# Reading a minibinder interface against HMG-CoA reductase, change by change

Our target is hydroxymethylglutaryl-CoA reductase from Chloroflexota, possibly just one domain of it: MKIPGFILKRLYVKSSLRRVPGGFQFQLRNSLGSGYAKRVLPLKIDAFTVLPGKTSFEVDGKSTNFEDVDESTPFTLGMNKTTTIRCEYNDLSSGLHTIEMSFEVAGLGILSFNFSDFIE

Our starting design is a 64-residue minibinder: NEQEREEPELFNQFFVAGLKGAVEFLEANKGELDEEARRRGAFAFLDRVNVAAEAFVREWRAQQ

Predicted structure:
């Protein structure tokens, strides 16, 4: 079953894409449901793949690298919680960029969505 | 200990069912509702599923 992109795009916090020391970040806020993913695929930006060891998520002050996600340390989005995704990727030009997230949810398989936003 | 592993799995079941139901709503109403109404209906359905999930898990937890 394919989940339409507009449903999953609801996760992205508009205008949250920004530069930070060492790379960039953006935010997700979960209003879709309390699911969990046992695997998260490498992040893509403009079709370029960011290494999982260079990508992390943070919620409630706890940070986890994408490469460390498994059944004992899943990628979870609590309802109405804000999750910050940080990428150690410094070669991002100013302007419009497209980011793709993909993750595996038990009972649904791999879900993917993308969004586009401006970064200064 | 279970580490409340059952709770995340219960929530995930509602999440999966909610997404599947939203997709079925979209398909069932293609051509019957305009696109804006279809999207609002799909999200309204998900919102209700999430309310039900929280109520169910709260009651289930209280019985443990």
């Amino acid at each position: 079953m394919k989940i339409p992109g507009f449903i999953l795009k609801r996760l992205y916090v508009k205008s949250s894409l920004r530069r930070v020391p060492g790379g960039f970040q953006f935010q997700l806020r979960n209003s879709l449901g309390s699911g969990y993913a046992k695997r998260v695929l490498p992040l893509k930006i403009d079709a370029f793949t960011v290494l999982p060891g260079k990508t992390s998520f943070e919620v409630d002050g706890k940070s986890t690298n994408f490469e460390d996600v498994d059944e004992s340390t899943p990628f979870t989005l609590g309802m109405n919680k804000t999750t910050t995704i940080r990428c150690e990727y410094n070669d991002l030009s100013s302007g419009l960029h497209t980011i793709e997230m993909s993750f595996e949810v038990a009972g649904l398989g791999i879900l993917s969505f993308n969004f586009s936003d401006f970064i200064e | 200990n279970e580490q409340e592993r059952e709770e995340p799995e219960l929530f995930n079941q509602f999440f999966v069912a909610g997404l599947k139901g939203a997709v079925e709503f979209l398909e069932a109403n293609k051509g019957e509702l305009d696109e804006e109404a279809r999207r609002r209906g799909a999200f309204a359905f998900l919102d209700r599923v999430n309310v039900a999930a929280e109520a169910f898990v709260r009651e289930w937890r209280a019985q443990q």

The site combines a hydrophobic stretch near the target's N-terminus, including Ile3, Phe6 and Ile7, with the segments from Leu32 to Tyr36 and Val105 to Leu108. Two binder helices lie against it. Every structure and binding outcome here comes from computation, not experiment. We compare each variant with the working design, the best one so far.

## 1. F43W

We begin with F43W, and computed binding drops steeply. Phe43, on the binder's second helix, rests against the target's Phe6, Ile7 and Arg10. With tryptophan, no reliable bound arrangement emerges. Presumably the larger double ring does not fit that space.

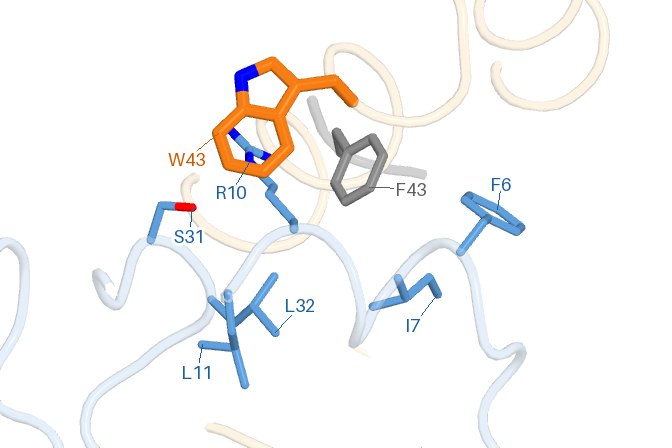
F43W is overlaid on the earlier design's pose near target Phe6, Ile7 and Arg10, with the old side chain gray, the new one orange and target residues blue. Each close-up shows one of several predicted models, with close polar atoms joined by dashes; the text goes by what most predictions agree on, which may be fewer bonds.

## 2. L26V

With L26V, the modelled interaction is essentially unchanged. Valine on the first helix touches target Phe6 as leucine does, and binder Val23 picks up target Pro4. A shorter hydrophobic side chain seems sufficient, but offers no advantage, so leucine stays.

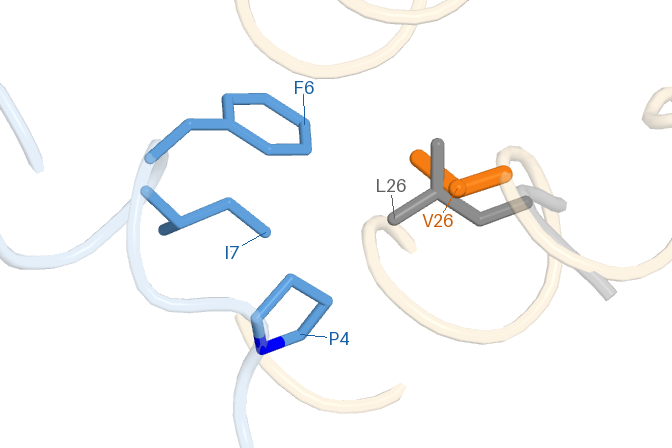
L26V is shown with target Pro4, Phe6 and Ile7.

## 3. A22V

A22V leaves computed binding about level. Ala22, in the first helix, only grazes target Ile7, whereas valine settles against it. Notice that an added hydrophobic contact need not pay off.

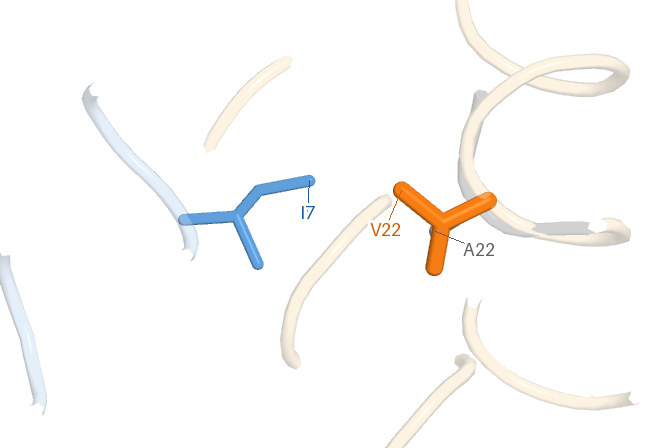
A22V is shown beside target Ile7.

## 4. R39Y

R39Y underperforms in silico. Arginine and tyrosine both lie against target Phe6 from the second helix, and binder Val23 again gains target Pro4. The contacts don't explain the loss, though a rigid ring may be harder to accommodate than a flexible chain.

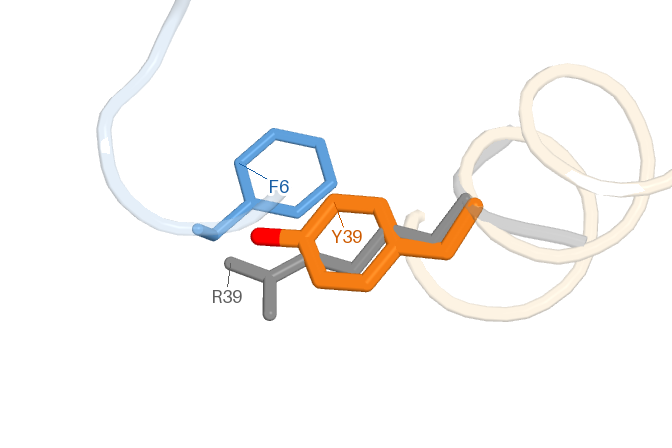
R39Y is shown beside target Phe6.

## 5. F15S

Now take F15S: the modelled interaction gets much weaker. From the first helix, Phe15 covers the target's Leu32 through Gly35 and reaches Val105. The serine variant has no dependable docked structure. Glycines leave backbone exposed for a ring to lie on, and a small polar side chain probably cannot replace that cover.

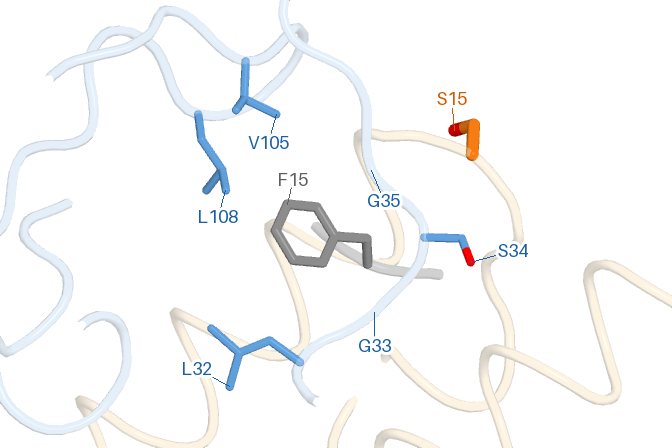
F15S is overlaid on the earlier design's pose, with target Leu32 through Gly35, Val105 and Leu108.

## 6. N12H

For N12H, computed binding goes up. Asn12, on the first helix, hydrogen-bonds to the backbone of target Tyr36 and Ala106 and leans on Tyr36. Histidine does all the same things, so the partners alone don't explain the gain. Its ring may fill the space better while preserving the polar bonds. We carry His12 into the working design.

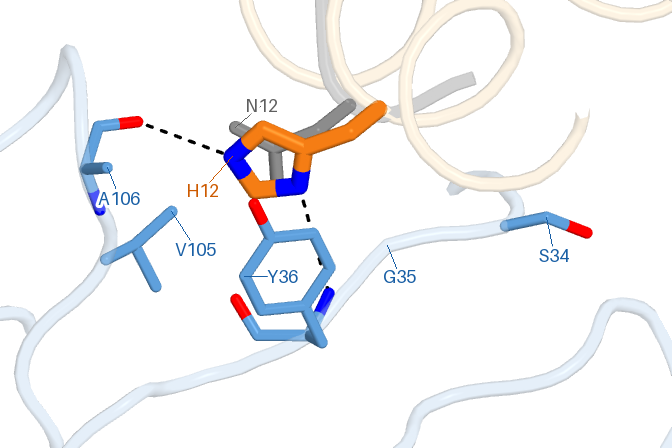
N12H is shown among target Ser34, Gly35, Tyr36, Val105 and Ala106.

## 7. V23I

The modelled interaction weakens with V23I. Isoleucine keeps valine's contacts with target Met1 and Ile3 and adds Pro4, while binder His12 gains target Gly35. But across on the second helix, Asp47 loses a salt bridge to target Arg10, and Asn50 loses its hydrogen bond to the backbone of target Leu32. The extra bulk may nudge the whole binder out of position.

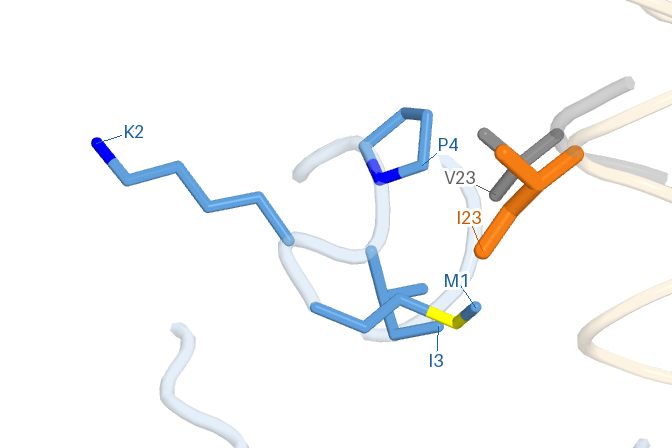
V23I is shown with target Met1 through Pro4.

## 8. P8M

P8M outperforms the working design in silico. Pro8, early in the first helix, has no lasting target contact, while methionine reaches target Tyr36 and Pro74. Binder Arg5 also gains a hydrogen bond to the backbone of target Glu71, although the salt bridge from binder Asp47 to target Arg10 disappears. Reaching Tyr36 may help, as may freeing the helix from proline's constraints. Met8 joins His12 in the working design.

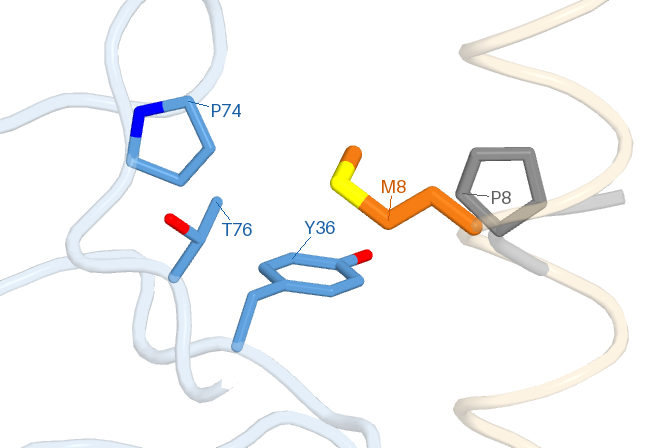
P8M is shown with target Tyr36, Pro74 and Thr76.

## 9. F11Y

F11Y makes little difference to computed binding. Either ring rests on target Ser34 from the first helix, and the added hydroxyl finds no hydrogen bond to the target. Binder Met8 loses target Pro74 at no evident cost. We keep phenylalanine.

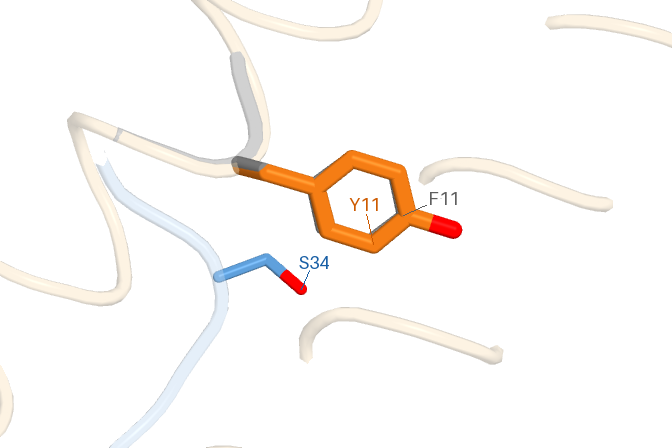
F11Y is shown beside target Ser34.

## 10. E24A

After E24A, the modelled interaction holds steady. Neither glutamate nor alanine at this first-helix position makes a sustained target contact, which probably explains why removing the charge matters so little.

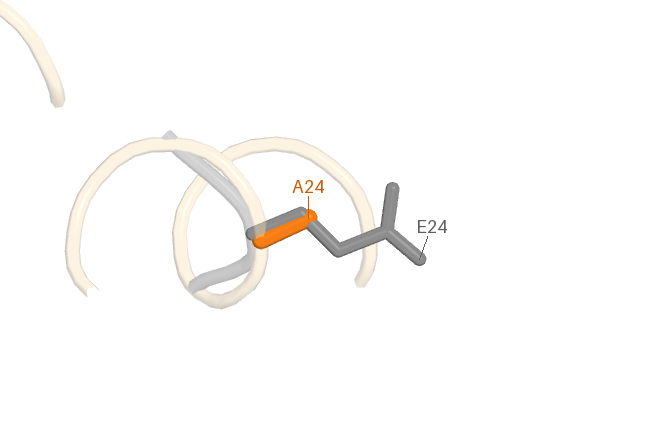
E24A is shown with no target residue close enough to draw.

## 11. E9Y

E9Y sends computed binding sharply down. In the working design, Glu9 on the first helix both touches and hydrogen-bonds to target Tyr36. Tyrosine finds no stable partner. The binder also loses the Arg5 bond to target Glu71, the Met8 contact with target Pro74 and the Asn50 bond to target Leu32. I read this as glutamate helping to seat the helix, a job the bulky ring cannot take over.

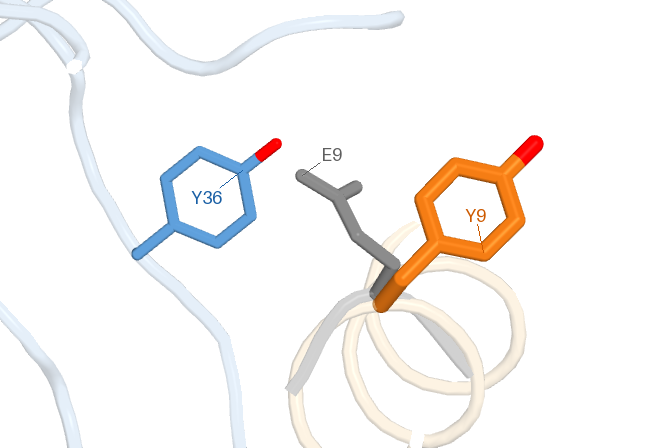
E9Y is shown beside target Tyr36.

## 12. L26V

We return to L26V, now alongside Met8 and His12, and it performs on a par in silico. Valine still meets target Phe6, while binder Val23 gains target Pro4 and binder Ala42 gains Phe6. These extra contacts bring no clear benefit, and leucine remains.

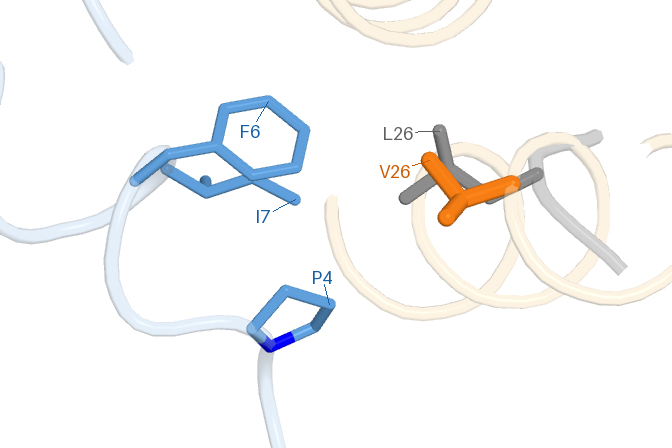
L26V is shown in the updated design with target Pro4, Phe6 and Ile7.

## 13. N50F

Computed binding hardly moves with N50F. Asn50, on the second helix, hydrogen-bonds to the backbone of target Leu32 and touches Met79. Phenylalanine gives up the bond, keeps Met79 and adds Gly33, while binder Phe43 gains target Leu32. Added packing may offset the lost polar contact. Asparagine stays.

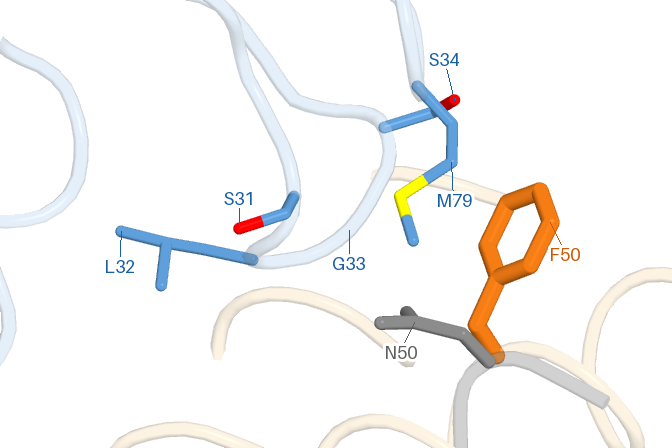
N50F is shown with target Ser31 through Ser34 and Met79.

## 14. F43Y

With F43Y, the modelled interaction gets weaker. Tyrosine retains target Phe6 and Arg10 and even hydrogen-bonds to the Phe6 backbone, but it loses Ile7. Taken with the tryptophan variant, this suggests a snug hydrophobic space with little tolerance for anything larger or more polar than phenylalanine.

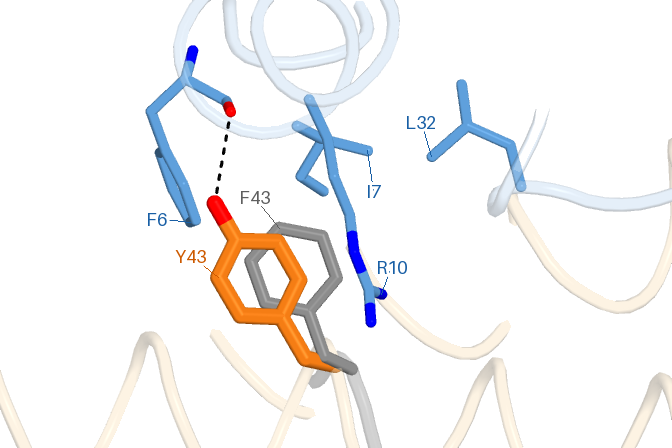
F43Y is shown with target Phe6, Ile7, Arg10 and Leu32.

## 15. M8Q

M8Q roughly matches the working design in silico. Glutamine keeps target Tyr36 but loses Pro74, and binder Arg5 lets go of target Glu71. So those two contacts look dispensable. The earlier gain more likely comes from what methionine and glutamine share: both reach Tyr36, and both suit a helix better than proline. We retain methionine.

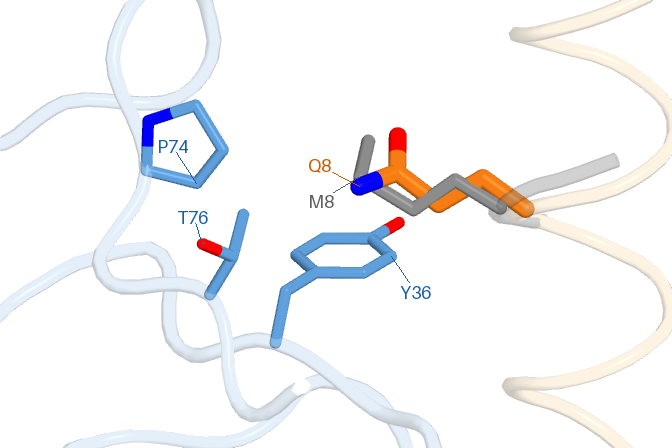
M8Q is shown with target Tyr36, Pro74 and Thr76.

## 16. R39Q

R39Q has no appreciable effect on computed binding. Glutamine lies against target Phe6 just as arginine does. The positive charge therefore seems unnecessary, and tyrosine's earlier penalty more plausibly reflects shape.

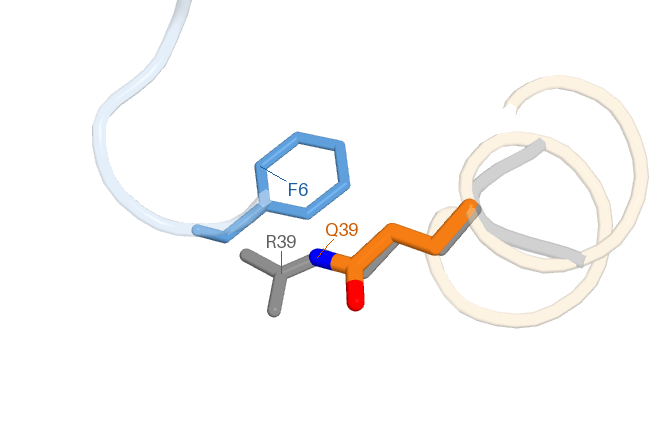
R39Q is shown beside target Phe6.

## 17. L46M

With L46M, the modelled interaction stays much the same. Leu46, on the second helix, only brushes target Ile7 and Leu32, while flexible methionine makes fuller contact with both. As at position 22, closer contact with Ile7 brings no clear reward, and we keep the original residue.

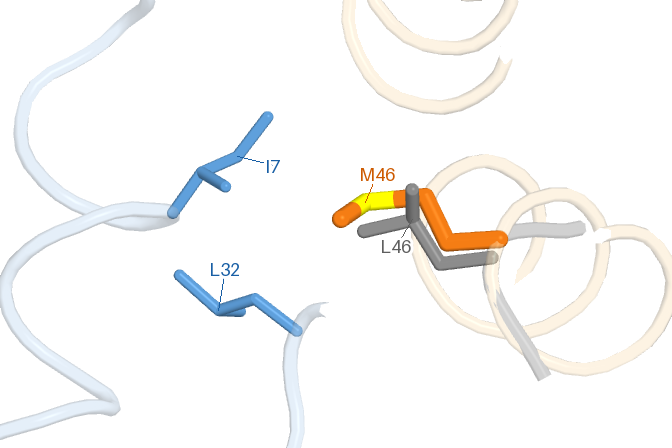
L46M is shown with target Ile7 and Leu32.

## What this target wants

The best design carries P8M+N12H and far outperforms the starting design in silico, with a confidently predicted interface: NEQEREEMELFHQFFVAGLKGAVEFLEANKGELDEEARRRGAFAFLDRVNVAAEAFVREWRAQQ

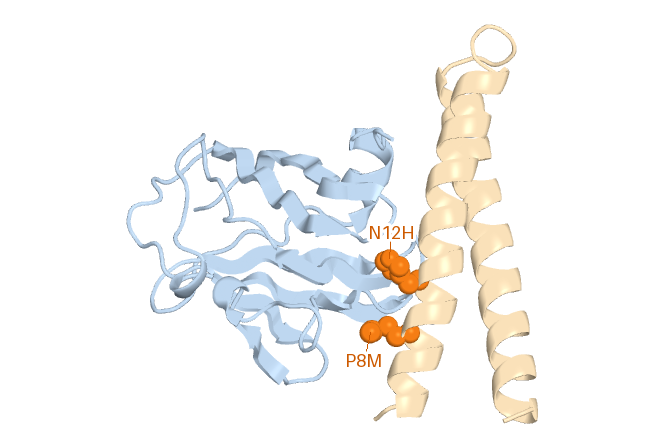
The final complex shows the target in pale blue, the binder in pale orange and the side chains that differ from the start as orange spheres.

So what do the predictions favor? They favor phenylalanine at binder position 15, over the target's Leu32 to Gly35, and at 43, against Phe6, Ile7 and Arg10. Around target Tyr36, they favor a hydrogen-bonding glutamate at 9, a histidine at 12 that bonds to target backbone, and a long, flexible side chain such as methionine or glutamine at 8.

Against target Met1 and Ile3, compact valine is preferred at 23, and beside Phe6, flexible arginine or glutamine suits 39. Binder Val16, Leu19 and Lys20 also contact target Leu108, though no variant tests them. Positions 11, 22, 24, 26, 46 and 50 tolerate the substitutions tried.

The predictions argue against shrinking Phe15 to serine, enlarging Phe43 or Val23, and putting tyrosine at 9 or 39. On this surface they appear to reward close fit more than extra bulk or extra contacts.